# Minibinder mutations against a Planifilum DUF2487 domain-containing protein

The target is a DUF2487 domain-containing protein from Planifilum.

Target sequence: MRLTEMRQDEWTKVAPYVDTLCLPVYRTAFSEKRIRLEERRVVEAVADRVERALTGRLLLLPAIAYEGGDREAFRAYLGNVLAELARSAFHHLVIVVPEDLAEAAEARGKIAVHPLPSRNEATEEEIEEWAEALRERIVRLWQGADDENASDEES

Starting minibinder: SEIERIIDSSNDLEELQAIYAYLVEKRFEVEQSKDKMDPEEYERQMKEYSRLVNKAWIKIYLLKLEQERENANQ

Modelled complex:
């Protein structure tokens, strides 16, 4: 499910089923009229495929699509957003982000940071492979480290 | 629990889907009761319902994949 297409009355019906948030994060850089669009294309395509594969449990959020001119301010802003989402009743928060921007997000608790390769002109086959890897990672998150952690502690 | 044994042994997709919906509803009732519960009991019930929800979901997911594979081989 996608937040950008969700109505409030629809949300009330599906809210019990949705326990995972997916947040795309990327840069839309501007230099005069030149616009860097490949990060958006790759990140959004991977997130879109994963949302379709895991529909019913996963809510795709609108992307944080702009870094701005100050990496420190961006890191602080992103940190505040993630802290707010982590205080919510959602069980998992998955951040999909280009690998060279991934350090702006801190993996902690229910927050999983999923870096994607930074490539010009990624093929549909590559995007499909990266989406499958993310889907498999999310399924592993749902299978839950709690049983594995409990076994390790008790052994 | 009896529900976990049914999830583990069932291959009936309709049965598993009904169990999944039941577990999701129970988890939601616990979520809505947070302020009326002992915090430790809340965490225990949320953890257990989430574990069962995930177990049921994964089994349904794997059964659907197997049915798609069988259909593709016809």
């Amino acid at each position: 499910m996608r937040l950008t297409e969700m109505r409030q009355d629809e949300w009330t019906k599906v809210a019990p089923y949705v326990d995972t948030l997916c947040l795309p994060v990327y840069r839309t850089a501007f230099s005069e009229k030149r616009i860097r669009l490949e990060e958006r294309r790759v990140v959004e395509a991977v997130a879109d495929r994963v949302e379709r594969a895991l529909t019913g449990r996963l809510l795709l959020l609108p992307a944080i699509a702009y870094e701005g001119g100050d990496r420190e301010a961006f890191r602080a802003y992103l940190g505040n957003v993630l802290a707010e989402l982590a205080r919510s009743a959602f069980h998992h928060l998955v951040i999909v982000v280009p690998e060279d921007l991934a350090e702006a997000a801190e993996a902690r608790g229910k927050i999983a940071v999923h870096p994607l390769p930074s490539r010009n002109e990624a093929t549909e086959e590559e995007i499909e492979e990266w989406a499958e890897a993310l889907r498999e990672r999310i399924v592993r998150l749902w299978q839950g480290a709690d049983d594995e952690n409990a076994s390790d502690e008790e052994s | 629990s009896e529900i976990e044994r049914i999830i583990d042994s069932s291959n009936d997709l309709e049965e598993l889907q009904a169990i999944y919906a039941y577990l999701v509803e129970k988890r939601f009732e616990v979520e809505q009761s947070k302020d009326k519960m002992d915090p430790e009991e809340y965490e225990r019930q949320m953890k257990e319902y989430s574990r069962l929800v995930n177990k049921a979901w994964i089994k349904i997911y794997l059964l659907k994949l197997e049915q798609e594979r069988e259909n593709a081989n016809q």

Nothing here is measured: all structures and effects on binding are computed predictions.

## The contacts around target Pro16 and Val139

Round 1 puts tyrosine in place of binder Phe28, which rests on target Pro16, and valine in place of binder Trp57, which lies against target Leu54, Arg57, Val139 and Trp142. Predicted affinity decreases sharply, so the starting design remains the running best. The model cannot place the variant with confidence. Valine is probably too small to cover the surface that the tryptophan ring spans, although the mutations are not tested separately.

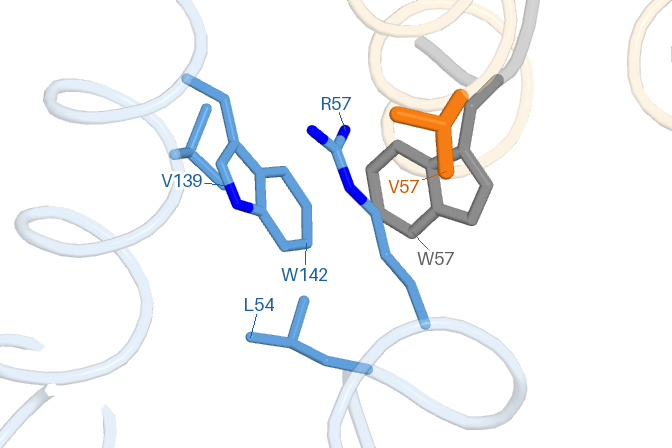
Valine in place of binder Trp57 beside target Leu54, Arg57, Val139 and Trp142, with the old side chain gray, the new one orange and target residues blue. Each close-up shows one of several predicted models, with close polar atoms joined by dashes; the description keeps to bonds found in a majority of the models.

Round 2 returns to the same contacts, with methionine in place of binder Phe28 and phenylalanine in place of binder Trp57. The pair is predicted to weaken binding and is dropped. The pose is again uncertain. A smaller ring may fill the tryptophan's site incompletely, or flexible methionine may be a poorer partner for the target's proline.

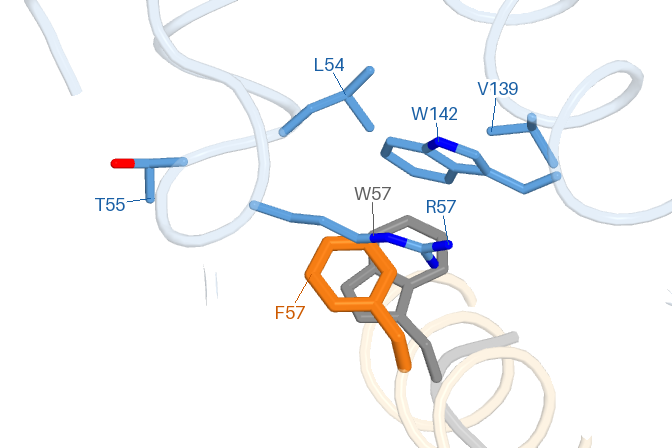
Phenylalanine in place of binder Trp57, with target Leu54, Thr55, Arg57, Val139 and Trp142.

Round 3 introduces glutamate in place of binder Lys47, which has no lasting target contact, and glutamine in place of binder Ile58, which leans on target Gln143. This variant underperforms the running best in silico. Glu47 also lacks a stable partner, and Gln58 only grazes target Val139 and Gln143. Lost nonpolar packing is a plausible cause, though the charge reversal may contribute.

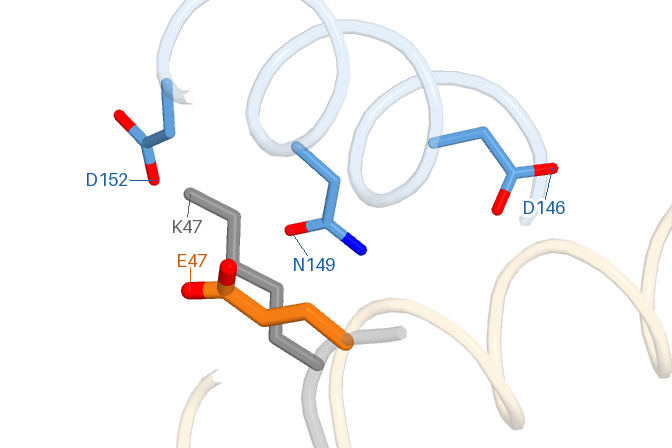
Glutamate in place of binder Lys47, with target Asp146, Asn149 and Asp152.

In round 4, the binder takes isoleucine in place of Phe28, its contact with target Pro16, and leucine in place of Ile58, its contact with target Gln143. It is predicted to bind much worse and is discarded. No reliable pose emerges. Both replacements are hydrophobic, which suggests that side-chain shape matters at one or both positions.

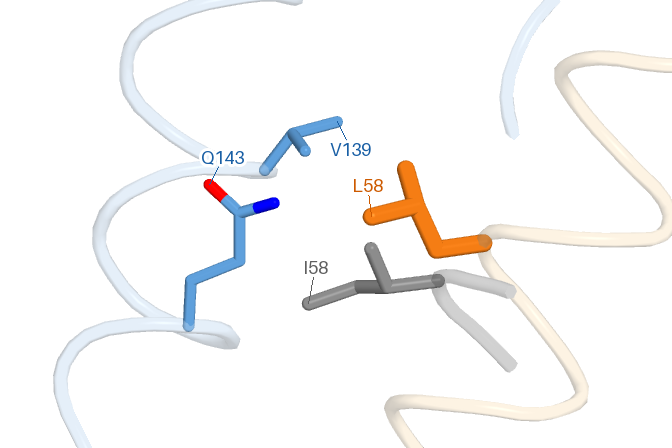
Leucine in place of binder Ile58, with target Val139 and Gln143.

Round 5 combines alanine in place of binder Phe28, on target Pro16, with glutamine in place of binder Glu31, which just brushes target His91. Predicted affinity decreases, and neither mutation is kept. Ala28 still meets target Pro16, while Gln31 lightly touches target Ala89. A methyl group offers the proline far less surface than an aromatic ring, which may account for the decline.

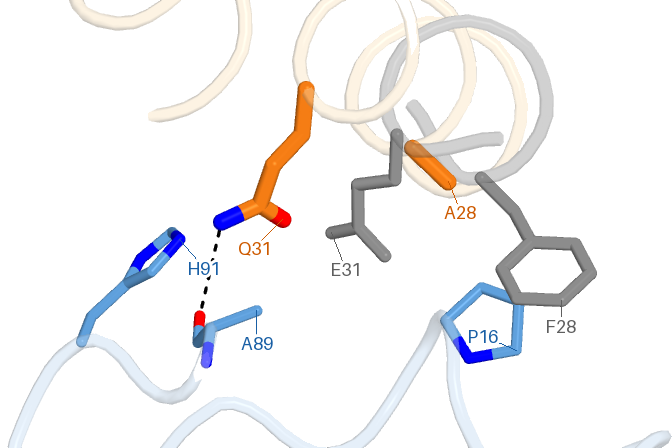
Alanine in place of binder Phe28 and glutamine in place of binder Glu31, with target Pro16, Ala89 and His91.

Round 6 tries asparagine in place of binder Phe28, the partner of target Pro16, and phenylalanine in place of binder Arg51, which has no regular partner on the target. These mutations are predicted to weaken binding greatly and are set aside. With the pose in doubt, the explanation is tentative: a small polar amide probably suits proline poorly, and the new ring may have nothing to rest on.

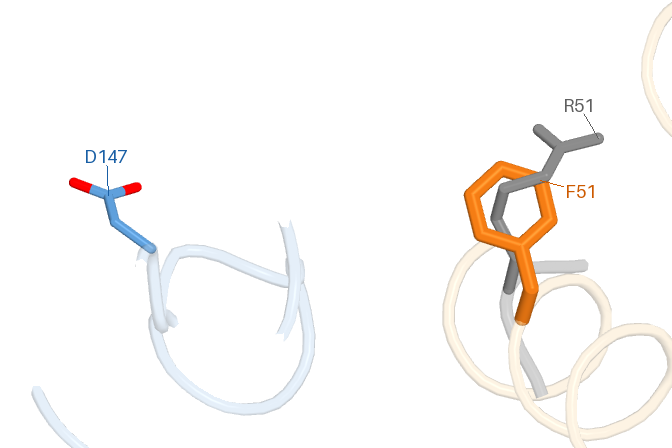
Phenylalanine in place of binder Arg51, with target Asp147.

Round 7 places tyrosine in place of binder Phe28, against target Pro16, and phenylalanine in place of binder Ile58, against target Gln143. The variant is predicted to bind better and becomes the running best. Tyr28 preserves the proline contact, and Phe58 covers target Val139 as well as Gln143. Broader nonpolar packing is a likely benefit, though neither mutation is isolated. The tolerance of Tyr28 also points to the binder's Val57 as the liability in round 1.

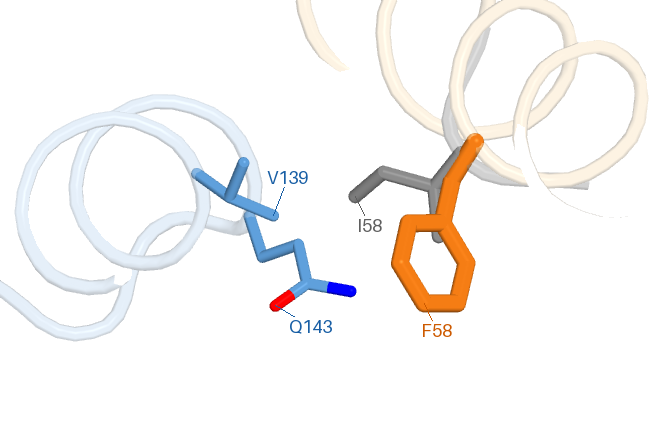
Phenylalanine in place of binder Ile58, with target Val139 and Gln143.

## The contacts around target Tyr17, Asp19 and His91

Round 8 uses lysine in place of binder Arg27 and proline in place of binder Phe58. The arginine lies against target Asp19 and His91 and forms a salt bridge with Asp19, despite the like charge of target Arg57 nearby; the phenylalanine covers target Val139 and Gln143. Predicted affinity decreases steeply, leaving the running best unchanged. The model finds no dependable pose. Proline removes the aromatic ring and probably distorts the binder's third helix, which obscures any effect of lysine.

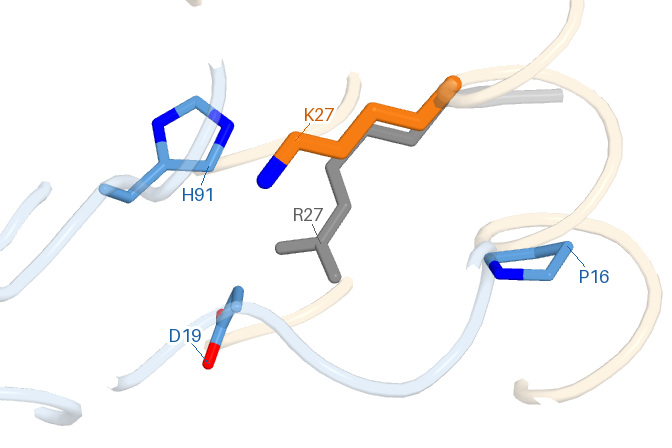
Lysine in place of binder Arg27, with target Pro16, Asp19 and His91.

Round 9 brings histidine in place of binder Glu25, which makes no consistent target contact, and aspartate in place of binder Met46, which only skims target His91. Predicted affinity increases greatly, and both mutations join Tyr28 and Phe58 in the running best. His25 settles against target Pro16 and Tyr17, while Asp46 rests on target His91 and hydrogen bonds to it. Binder Ser50 also gains a hydrogen bond to that histidine, binder Glu31 loses one, and binder Tyr28 now reaches target Ala15. The gain probably reflects added ring packing, better polar partners for the target's histidine, or both.

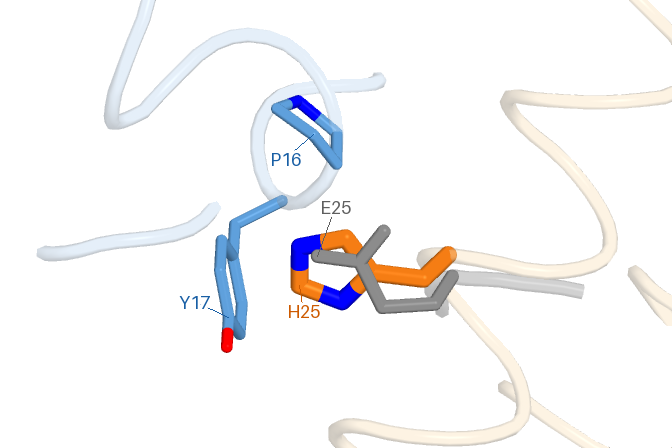
Histidine in place of binder Glu25, with target Pro16 and Tyr17.

Round 10 has aspartate in place of binder Ala21, which sits against target Tyr17, and aspartate in place of binder Glu41, which has no persistent target contact. In silico, the variant underperforms by a wide margin and is not retained. Its placement on the target is unreliable. A larger, charged group may fit poorly where a methyl meets the tyrosine ring.

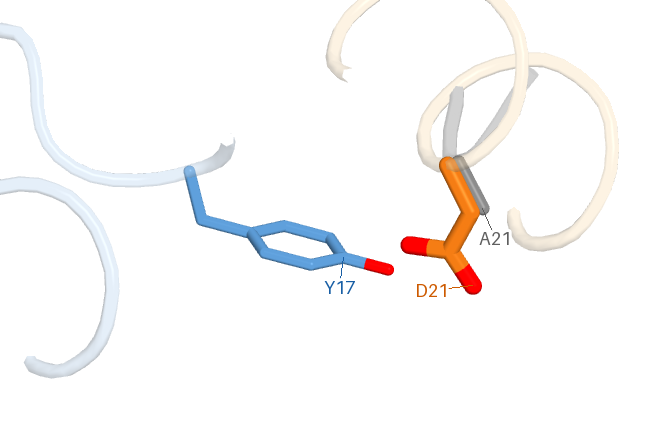
Aspartate in place of binder Ala21 near target Tyr17, with the variant laid onto the earlier design's pose.

Round 11 repeats aspartate in place of binder Ala21, beside target Tyr17, now with lysine in place of binder Glu40, which does not steadily touch the target. This pair is predicted to bind far worse and is also dropped. Asp21 touches target Tyr17 and hydrogen bonds to it, but the binder shifts position, and Lys40 finds no stable partner. Two large losses sharing Asp21 suggest that its hydrogen bond does not repay the cost of fitting a carboxylate here.

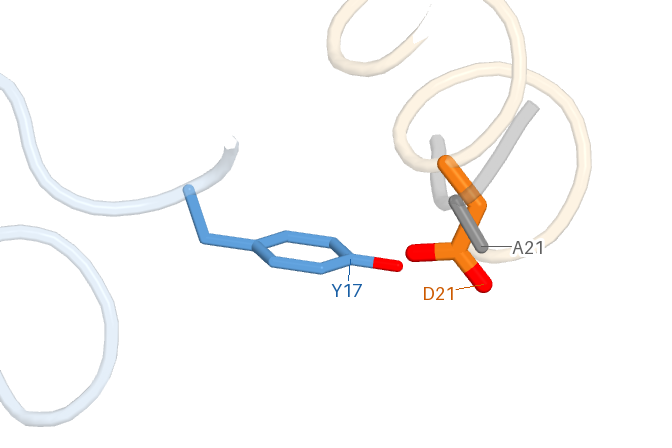
Aspartate in place of binder Ala21, with target Tyr17.

## The contacts around target Ala89, Arg57 and neighboring sites

Round 12 pairs proline in place of binder Glu31, now resting on target Ala89, with glutamate in place of binder Asn54. The asparagine hydrogen bonds to target Arg57 and to the backbone of target Trp142, against which it also sits. The mutations are predicted to weaken binding, so the running best stands. Pro31 still touches target Ala89. Glu54 forms a salt bridge with target Arg57, but loses the backbone bond and approaches the like charge of target Asp19. Binder Tyr61 also loses its hydrogen bond to target Arg135. These costs, perhaps with helix strain from proline, appear to outweigh the salt bridge.

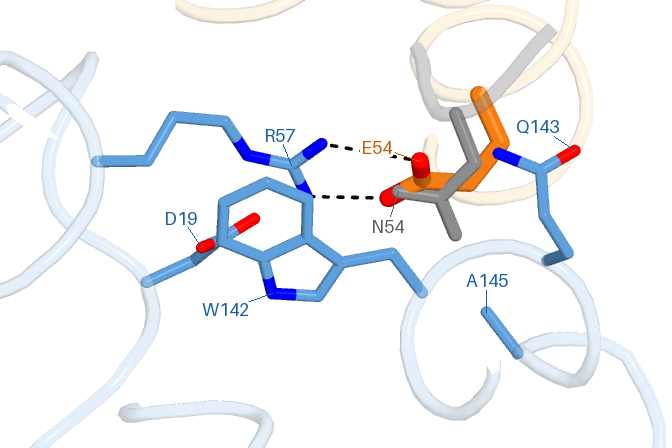
Glutamate in place of binder Asn54, with target Asp19, Arg57, Trp142, Gln143 and Ala145.

In round 13, the binder carries lysine in place of Arg27, which pairs with target Asp19 and touches target His91, and phenylalanine in place of Glu31, next to target Ala89. Predicted affinity decreases markedly, and both are discarded. Lys27 hydrogen bonds to target His91 but gives up the salt bridge, while Phe31 keeps the alanine contact. Binder Tyr28 loses target Ala15, and binder Ser50 loses its bond to target His91. Lysine may be unable to reproduce arginine's broad, flat contact, though the bulky phenylalanine could share responsibility.

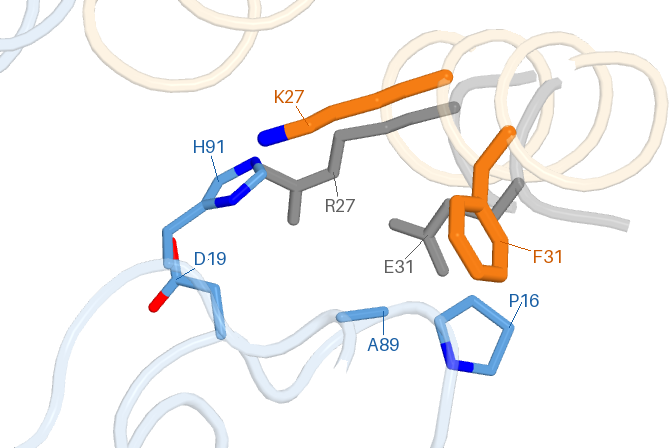
Lysine in place of binder Arg27 and phenylalanine in place of binder Glu31, with target Pro16, Asp19, Ala89 and His91.

Round 14 tests leucine in place of binder Glu31, on target Ala89, and alanine in place of binder Glu68, which has no sustained target contact. Predicted affinity is essentially unchanged, and the running best stays. Leu31 touches the same alanine, and Ala68 remains unengaged. This contact apparently does not require a negative charge.

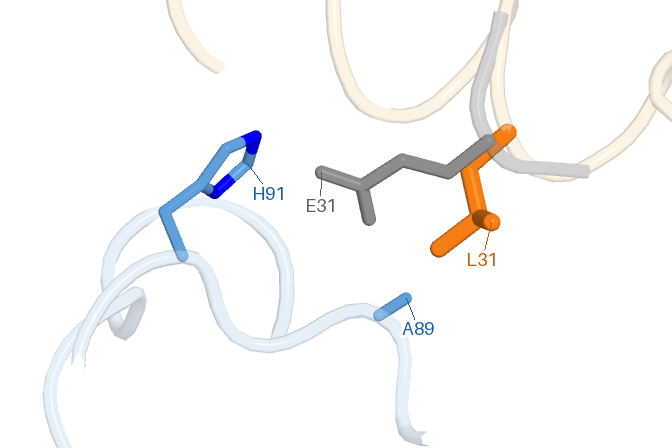
Leucine in place of binder Glu31, with target Ala89 and His91.

Round 15 sets leucine in place of binder Glu15, which lacks a steady target partner, and alanine in place of binder Val24, which touches target Pro16 and Tyr17. The variant is predicted to bind about as well as the running best and does not replace it. Leu15 gains no contact, and Ala24 keeps only target Tyr17. Binder His25 and Tyr28 may cover the proline well enough to make the valine's share dispensable.

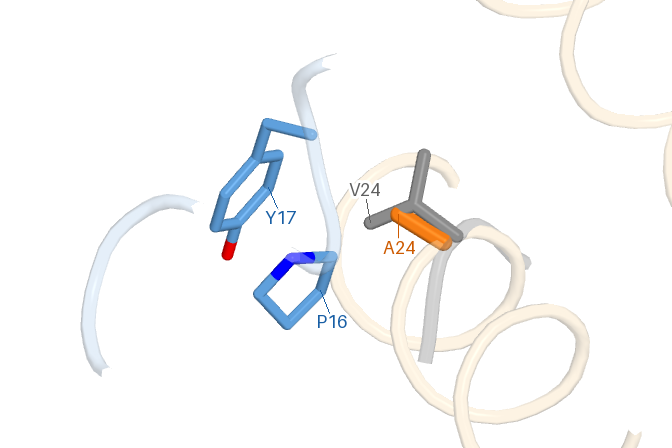
Alanine in place of binder Val24, with target Pro16 and Tyr17.

Round 16 introduces histidine in place of binder Arg27, the partner of target Asp19 and His91, and valine in place of binder Trp57, which spans target Leu54, Arg57, Val139 and Trp142. Together they are predicted to weaken binding severely and are not adopted. The modelled pose cannot be trusted. Histidine is shorter than arginine and mostly uncharged, and valine much smaller than tryptophan, so both sets of contacts probably suffer.

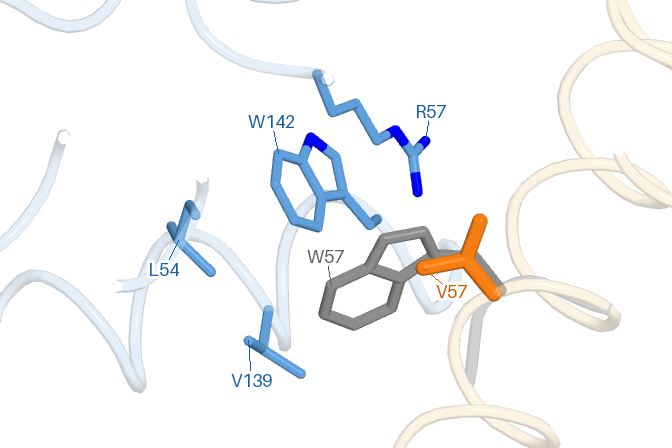
Valine in place of binder Trp57 near target Leu54, Arg57, Val139 and Trp142, with the variant laid onto the earlier design's pose.

Round 17 puts aspartate in place of binder Glu31, against target Ala89, and glutamine in place of binder Asn54, which hydrogen bonds to target Arg57 and the Trp142 backbone. The variant underperforms heavily in silico and is dropped. The binder moves, Asp31 has no stable contact, and Gln54 merely grazes target Arg57. Each mutation preserves the functional group but alters its reach, so side-chain length probably matters at one or both sites.

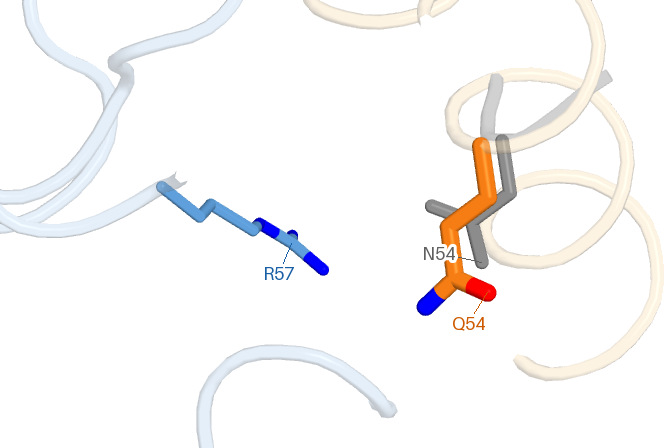
Glutamine in place of binder Asn54 near target Arg57, with the old binder laid onto the new pose.

## The interface as a whole

The best design comes from round 9 and differs from the start at binder His25, Tyr28, Asp46 and Phe58. It is predicted to bind far better than the starting design, with a confidently modelled interface.

Final sequence: SEIERIIDSSNDLEELQAIYAYLVHKRYEVEQSKDKMDPEEYERQDKEYSRLVNKAWFKIYLLKLEQERENANQ

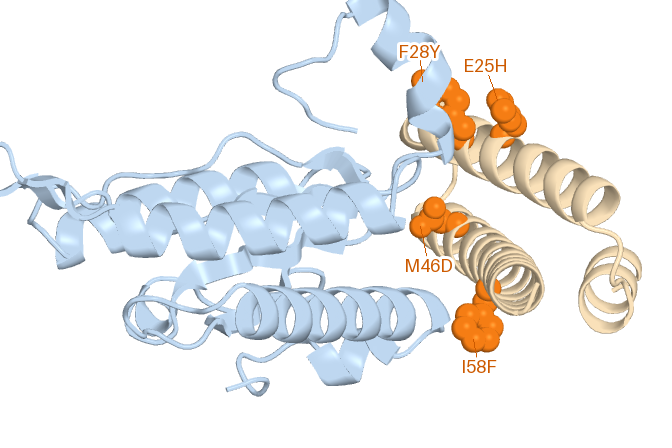
The whole final complex, with the target pale blue, the binder pale orange and side chains that differ from the start as orange spheres.

Because mutations come in pairs, individual preferences are inferences. On the binder's second helix, the predictions favor rings at positions 25 and 28 over the target's Ala15, Pro16 and Tyr17 patch, with Tyr20 and a small Ala21 against target Tyr17. They also favor binder Arg27 opposite target Asp19. Binder position 24 accepts valine or alanine, and position 31 glutamate or leucine.

On the third helix, they favor the short polar Asp46 and Ser50 facing target His91, and Asn54 linking target Arg57 to the Trp142 backbone. Large aromatics suit the adjoining surface: binder Trp57 across target Leu54, Arg57, Val139 and Trp142, binder Phe58 on target Val139 and Gln143, and binder Tyr61 hydrogen bonded to target Arg135.

The predictions argue against shrinking binder Trp57, losing the ring at 28, replacing Arg27, lengthening Asn54, placing aspartate at 21 or inserting proline into these helices. A new hydrogen bond or salt bridge is not expected to help if it disturbs the contacts around it.